Scientist: The target is the DUF1359 domain-containing protein from Strongyloides stercoralis: MASSKVYKTSPDFVKKIKELILLEKERQTLINELDIYLIGLRDSMRHIVELEAEKMGVCWPSSLEERGYRDISITFVLSGLTKCEELINRIKKNYNMSKKLEELLKKC

The starting minibinder is: MEKKPFSKEKAKELVRDLTKELVDNDLKALKKLGVNIDEEVLREALYPHVGIFSRYFAERKLFNKELTEEEKKFIKEEAKKEVDEYLDKLK

Backbone model:
Amino acid sequence: MASSKVYKTSPDFVKKIKELILLEKERQTLINELDIYLIGLRDSMRHIVELEAEKMGVCWPSSLEERGYRDISITFVLSGLTKCEELINRIKKNYNMSKKLEELLKKC
Amino acid sequence: MEKKPFSKEKAKELVRDLTKELVDNDLKALKKLGVNIDEEVLREALYPHVGIFSRYFAERKLFNKELTEEEKKFIKEEAKKEVDEYLDKLK
């Protein structure tokens, strides 16, 4: 009972090809979002530091107000980096799924 | 990706969605770290945080084009409005 290599017309083969394409699109979207988070964190932190300097007149030891802006900046960085880690993990999982699907298609 | 014309309606939706996500995550992080912060300082920091992220998401994901200065101003003002509205609702 030999199966034809023309499985490319079978519903299962077509479904796997469509799934691989969707995985690639999703991965590109995740990479784009990761890039946005990285530049967003960089620029929002720069702006918040500049806001602190503007309000405090710069150069003097911390007041409670100066500490507040620094604590917020650190907190927002940690929050944003947690999101970046989530995006990286999703990209890794997506890549592994793509590799597994590619291996299945090779055996066809 | 395809360049799309600016839409105030879509920009407002983007800012609202991002405000919720960013503020929720930031407040969670503040609570986890035990940071107590004056509400005025928190709002002053959130305005640029949400505004800058909204601008970049608008430019690089939603419309796929550089925004004009007028469009950037619209997003900046919308971000302030949405931050205030969301924080007021959480009270």

All structures and binding effects here are computed, so experiments might show something different.

What does Ile52Met do in the binder's second helix, where isoleucine rests against the target's Asp43, Ser44 and His47?

Colleague: The variant is predicted to bind much worse, so isoleucine stays. Methionine touches target Gly40 and Asp43 but leaves Ser44 and His47, and nearby binder residues lose target Leu41, His47 and Ile48. The longer, unbranched chain may unsettle the fit between the helices.

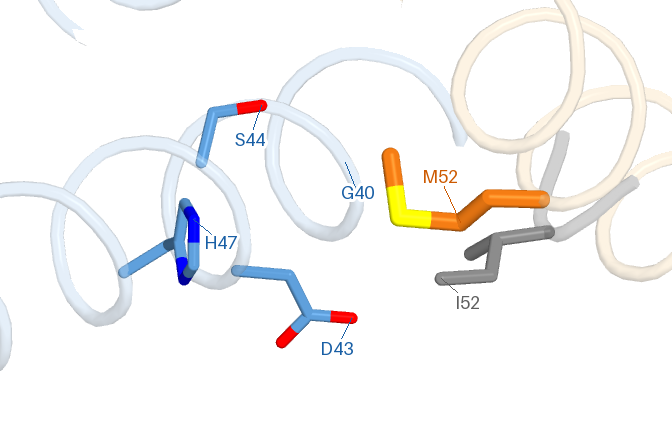
Ile52Met, with the old side chain in gray, the new one in orange, and target Gly40, Asp43, Ser44 and His47 in blue. Dashes in these pictures mark polar contacts in a single prediction; some don't hold up in repeat predictions, and the text doesn't count them.

Scientist: A turn further along, binder Tyr56 touches target Ile39 and Gly40 and hydrogen-bonds to Asp43. What about Tyr56His?

Colleague: The predicted effect is positive, and this becomes the working design. Histidine gives up target Gly40 but keeps Ile39 and the bond to Asp43. A smaller ring may fit more easily, though the contacts, some of which disappear elsewhere, don't explain the gain.

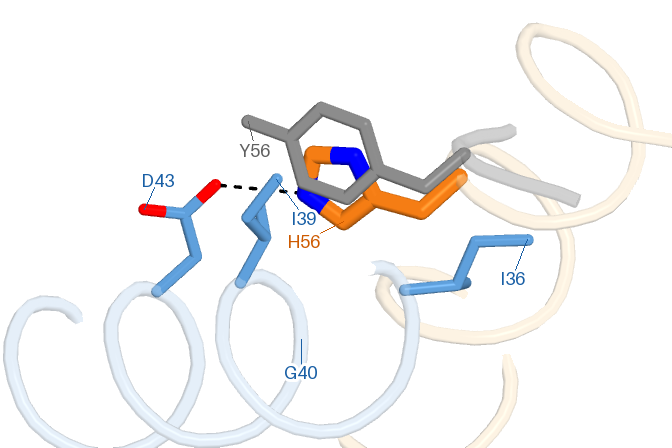
Tyr56His beside target Ile36, Ile39, Gly40 and Asp43.

Scientist: And Leu30Met + Val41His + Arg60Phe? In the binder's first helix, Leu30 meets target Ile72, Thr75 and Phe76. In its second, Val41 meets target Tyr69 and Ile72, and Arg60 meets target Ile36 and Ile39.

Colleague: That is a poorer predicted binder, and it is dropped. On the target, methionine retains only Thr75, phenylalanine only Ile36, and histidine moves to Glu65. Lost hydrophobic packing is a plausible cause, but no single mutation can be blamed.

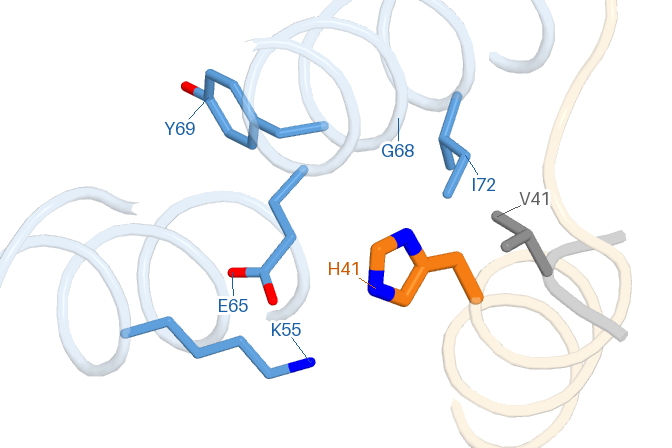
Val41His with target Lys55, Glu65, Gly68, Tyr69 and Ile72.

Scientist: Binder Phe57, late in the second helix, lies against target Ile36 and Tyr37. How does Phe57Met fare?

Colleague: The predicted effect is strongly negative. Methionine reaches target Ile36 but loses Tyr37, which suggests that a broad aromatic ring covers this patch better than a flexible chain.

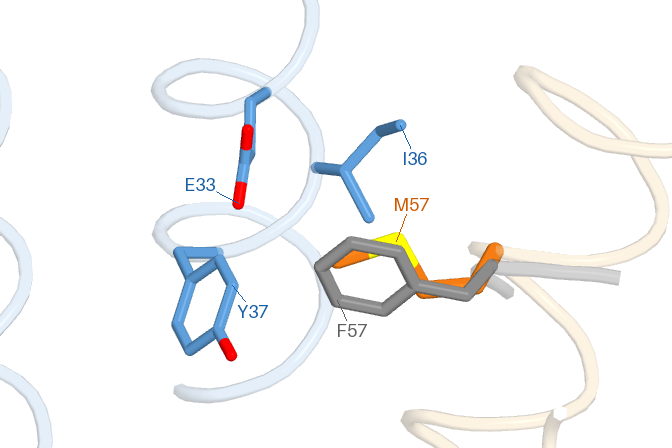
Phe57Met near target Glu33, Ile36 and Tyr37.

Scientist: In the loop between those helices, binder Val35 only grazes target Asp71, Ile72 and Thr75. What happens with Val35Ile?

Colleague: Predicted binding is about the same, so valine stays. Isoleucine skims the same residues, and its extra carbon apparently adds little.

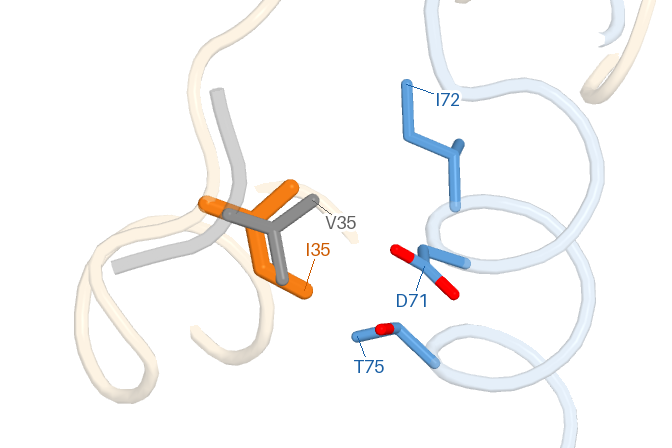
Val35Ile beside target Asp71, Ile72 and Thr75.

Scientist: Midway along the second helix, binder His49 hydrogen-bonds to target Ser44 and touches Phe76. What does His49Glu do?

Colleague: It is predicted to bind worse. Glutamate still touches target Phe76, but the bond to Ser44 is gone. A carboxylate probably replaces the polar ring poorly beside an aromatic surface.

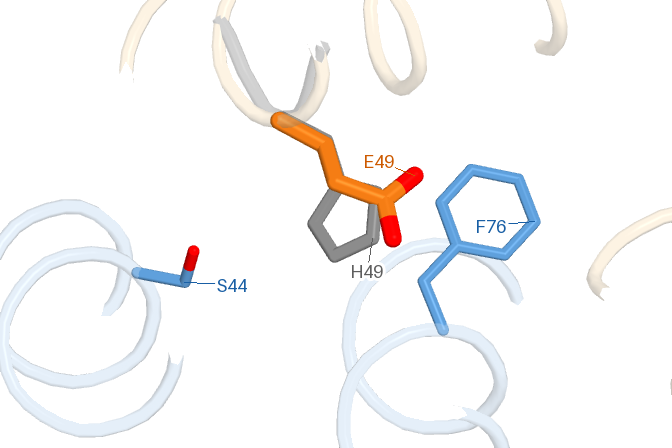
His49Glu with target Ser44 and Phe76.

Scientist: Its neighbor on the binder, Pro48, leans on target His47. What about Pro48Ala?

Colleague: That gives a much poorer predicted binder. Alanine hardly reaches target His47, although that alone may not account for so large an effect. Replacing proline also changes backbone preferences, which could alter how the helix sits.

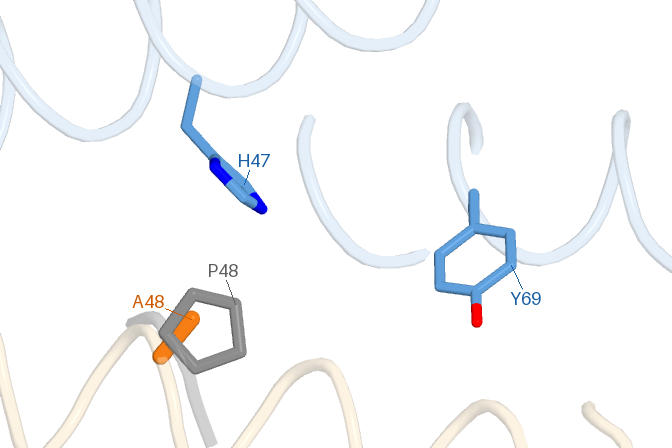
Pro48Ala near target His47 and Tyr69.

Scientist: How about Asp26Tyr + Leu42Ile + Ile52Met? Binder Asp26, in the first helix, touches target Phe76 and hydrogen-bonds to Ser79. In the second, binder Leu42 touches target Phe76, and binder Ile52 now meets target Gly40, Asp43 and His47.

Colleague: Together they are predicted to bind much worse. On the target, tyrosine covers Ile72, Thr75 and Phe76 but loses the Ser79 bond, the new isoleucine shifts to Ile72, and methionine keeps only Asp43. Ile52Met is unfavorable alone in the starting design and may contribute here, while the other mutations can't be judged separately.

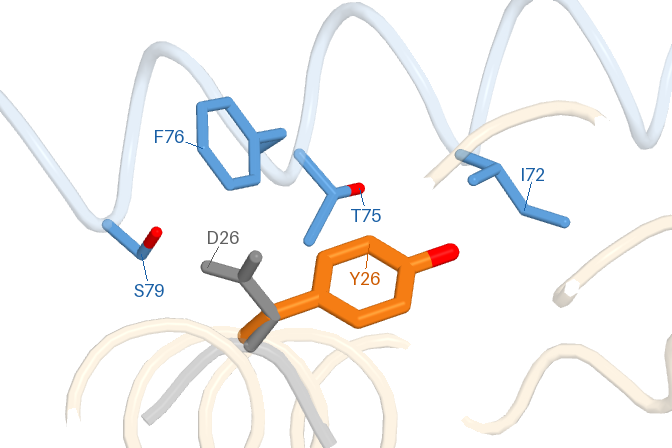
Asp26Tyr with target Ile72, Thr75, Phe76 and Ser79.

Scientist: At the end of the second helix, binder Lys61 forms a salt bridge with target Glu33. What follows from Lys61Glu?

Colleague: The predicted effect is negative. Glutamate only brushes target Glu33 and Ile36. Reversing the charge removes the salt bridge, which likely explains the loss.

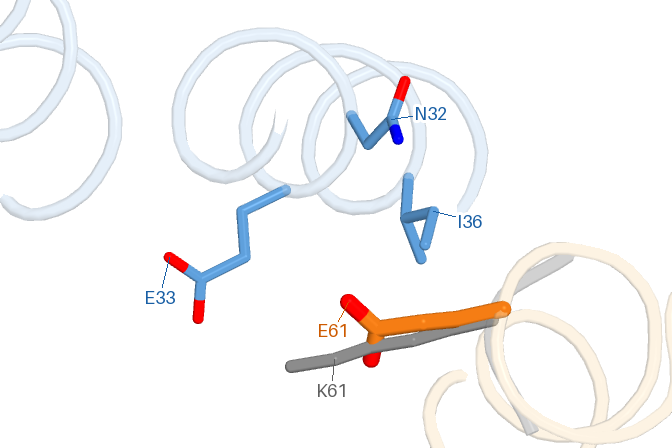
Lys61Glu near target Asn32, Glu33 and Ile36.

Scientist: And Glu21Arg + Leu30Thr + Ile52Arg? Binder Glu21, in the first helix, hydrogen-bonds to target Tyr37 and pairs with Lys83. The leucine touches target Ile72, Thr75 and Phe76, and the isoleucine target Gly40, Asp43 and His47.

Colleague: This is a far poorer predicted binder. It can't be placed reliably on the target, so there are no new contacts to interpret. Putting a positive charge near target Lys83 while removing hydrophobic side chains could be responsible, but that is conjecture.

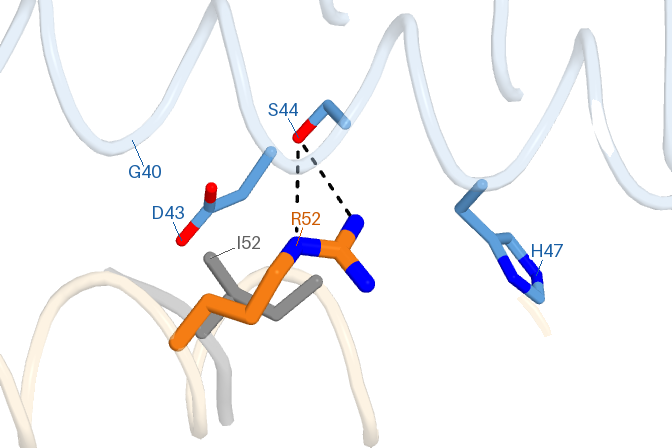
Ile52Arg with target Gly40, Asp43, Ser44 and His47.

Scientist: Back at binder His49, with its bond to target Ser44 and contact with Phe76, what does His49Leu do?

Colleague: It is predicted to bind much worse. Like glutamate, leucine keeps target Phe76 and loses the Ser44 bond. Hydrophobicity alone seems insufficient, and histidine's flat, polar ring may suit both neighbors.

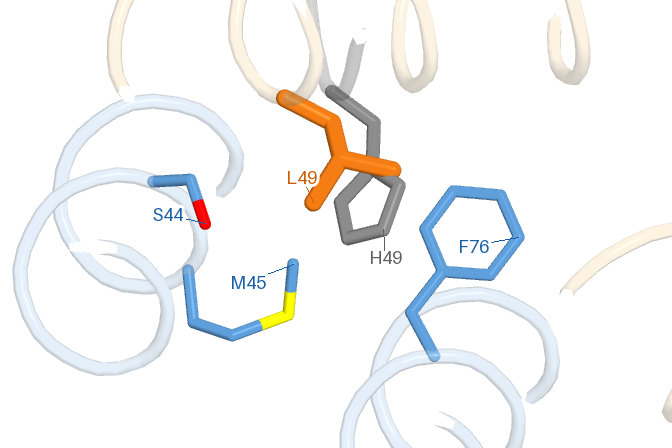
His49Leu beside target Ser44, Met45 and Phe76.

Scientist: What about Ala29Val + Ile52Val + Phe53Tyr? Binder Ala29, in the first helix, grazes target Thr75 and Ser79. Binder Ile52 meets target Gly40, Asp43 and His47, and the adjacent phenylalanine covers target Tyr37, Gly40 and Leu41.

Colleague: The predicted effect is negative, so none is kept. Binder Val29 settles against target Thr75, Leu78 and Ser79, but binder Val52 scarcely reaches target Asp43, and the tyrosine loses target Leu41. Losses along the second helix may outweigh the added packing.

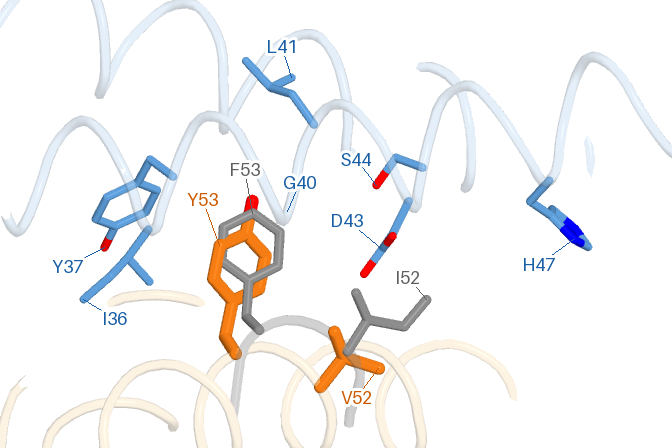
Phe53Tyr + Ile52Val with target Tyr37, Gly40, Leu41, Asp43 and His47.

Scientist: And Asn25Asp + Leu30Ala + His56Leu? Binder Asn25, in the first helix, lightly touches target Ser79. Binder Leu30 meets target Ile72, Thr75 and Phe76, while binder His56 touches target Ile39 and bonds to Asp43.

Colleague: That is a better predicted binder, and all three mutations enter the working design. Aspartate still just skims target Ser79, and alanine hardly reaches target Thr75. Leucine loses the hydrogen bond but lies against target Ile36 and Ile39, and binder Arg60 regains a backbone hydrogen bond to target Asn32. Binder Glu21 loses its bond to target Tyr37. Matching leucine to that hydrophobic patch may help, but no variant isolates it.

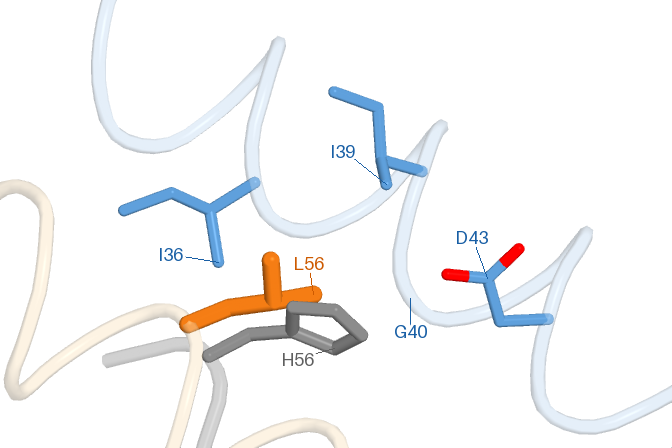
His56Leu beside target Ile36, Ile39, Gly40 and Asp43.

Scientist: Binder Val41 now sits against target Gly68 and Tyr69. How does Val41Leu fare?

Colleague: The predicted effect is strongly negative. Leucine keeps target Tyr69 but loses Gly68. Glycine lets a neighboring helix approach closely, and compact valine probably fits that space better.

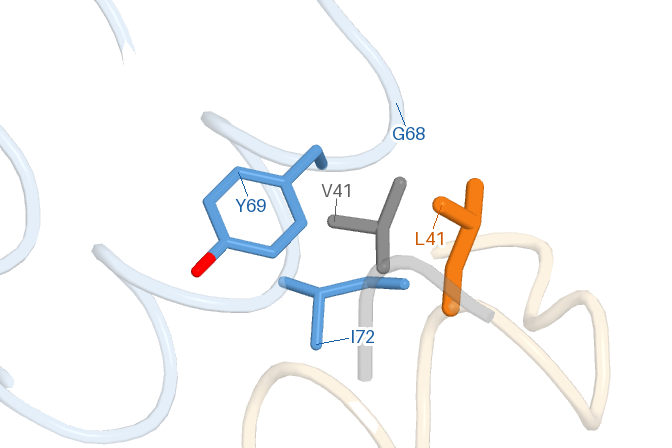
Val41Leu near target Gly68, Tyr69 and Ile72.

Scientist: What does Val35Ile do in this working design, where the loop valine rests on target Asp71?

Colleague: Predicted binding is again essentially unchanged, and valine stays. Isoleucine keeps target Asp71, while binder Leu33 loses target Thr75. The loop seems to accept either side chain.

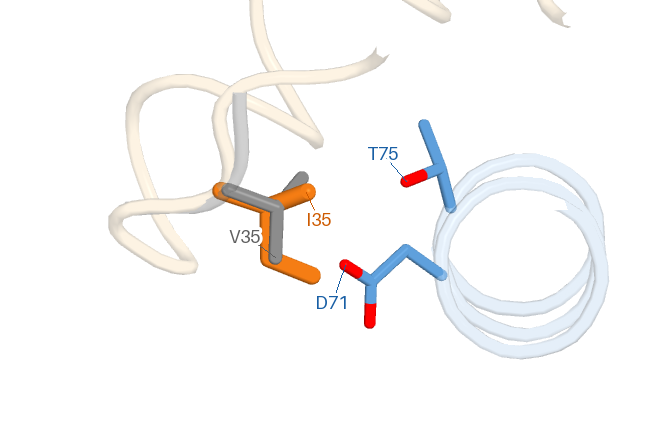
Val35Ile with target Asp71 and Thr75.

Scientist: And Phe57Glu, replacing the ring that spans target Ile36 and Tyr37?

Colleague: It is predicted to bind far worse. Glutamate keeps target Ile36, loses Tyr37 and comes close to the negatively charged Glu33. Repulsion probably compounds the loss of aromatic packing.

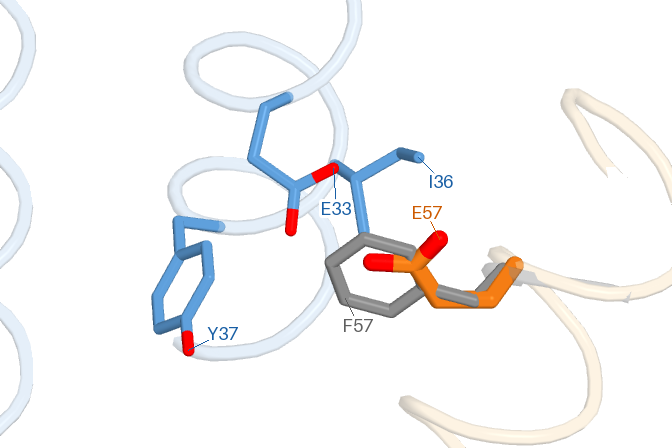
Phe57Glu near target Glu33, Ile36 and Tyr37.

Scientist: Binder Pro48 still leans on target His47. What happens with Pro48Gly?

Colleague: The variant is predicted to bind better and becomes the working design. Glycine makes little contact with target His47. Binder Arg55 gains a salt bridge to target Asp43, while binder Glu44 loses one to target Lys55 and binder His49 loses its bond to target Ser44. Alanine also withdraws from target His47, with the opposite outcome in an earlier working design, so that contact doesn't explain the difference. Glycine's flexibility may let the helix settle differently.

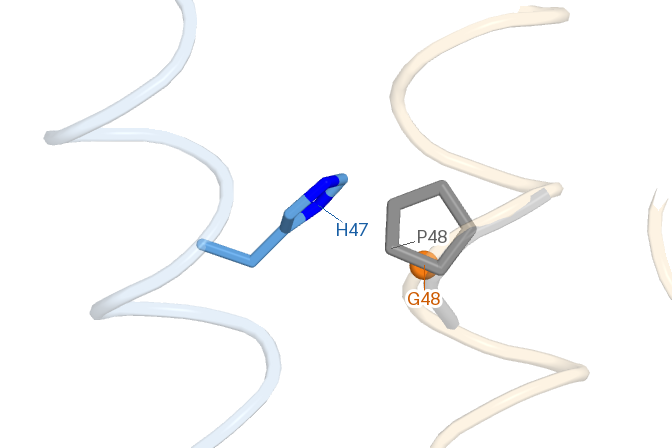
Pro48Gly beside target His47.

Scientist: What about Val35Ile + Val41Ala + Leu46Gln? Binder Val35 touches target Asp71, binder Val41 meets target Glu65, Gly68 and Tyr69, and binder Leu46, in the second helix, rests on target Phe76.

Colleague: That is a much poorer predicted binder, and it is dropped. On the target, isoleucine keeps Asp71, alanine retains only Tyr69, and glutamine stays against Phe76. Since Val35Ile alone changes little in earlier designs, the likelier causes are alanine's reduced packing, the polar amide against an aromatic ring, or both.

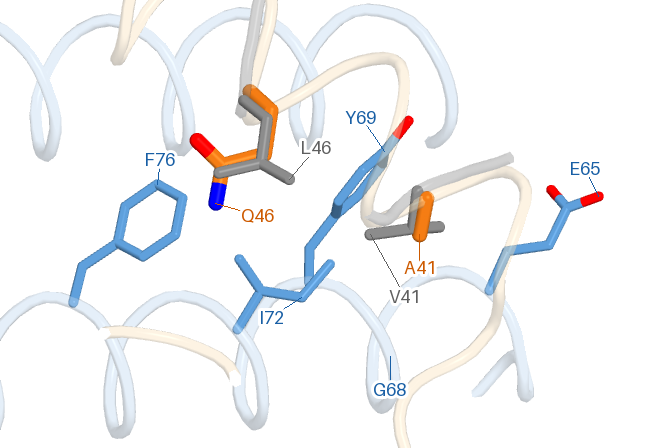
Val41Ala + Leu46Gln with target Glu65, Gly68, Tyr69, Ile72 and Phe76.

Scientist: Which design is best overall?

Colleague: The working design carrying Asn25Asp + Leu30Ala + Pro48Gly + Tyr56Leu, which is predicted to bind far better than the start: MEKKPFSKEKAKELVRDLTKELVDDDLKAAKKLGVNIDEEVLREALYGHVGIFSRLFAERKLFNKELTEEEKKFIKEEAKKEVDEYLDKLK

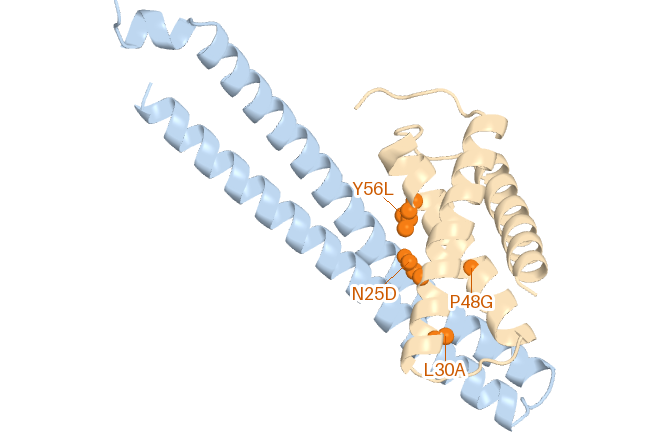
The final complex, with the target in pale blue, the binder in pale orange, and side chains that differ from the start as orange spheres.

Scientist: So what does this target want from a binder?

Colleague: The predictions favor closely fitted hydrophobic side chains along the binder's second helix: aromatic Phe57 against target Ile36 and Tyr37, branched Ile52 beside target Asp43, and compact Val41 against target Gly68 and Tyr69. Binder position 49 favors histidine over glutamate or leucine, although its hydrogen bond seems dispensable. Position 56 favors histidine over tyrosine, and leucine there is part of a further gain. Position 48 favors glycine over proline, while alanine fares poorly.

The modelled interface also rests on binder Phe53 against target Tyr37, and on binder Asp26, Ala45 and Leu46 around target Phe76. Salt bridges join binder Glu21, Arg55 and Arg60 to target Lys83, Asp43 and Asp35, respectively. None of these binder residues is varied alone, so their individual worth is less certain.

The predictions argue against acidic residues at binder positions 57 and 61, near target Glu33. They also discourage treating hydrophobic residues as interchangeable, since methionine at binder position 52 or 57 and leucine at 41 are each predicted to bind much worse.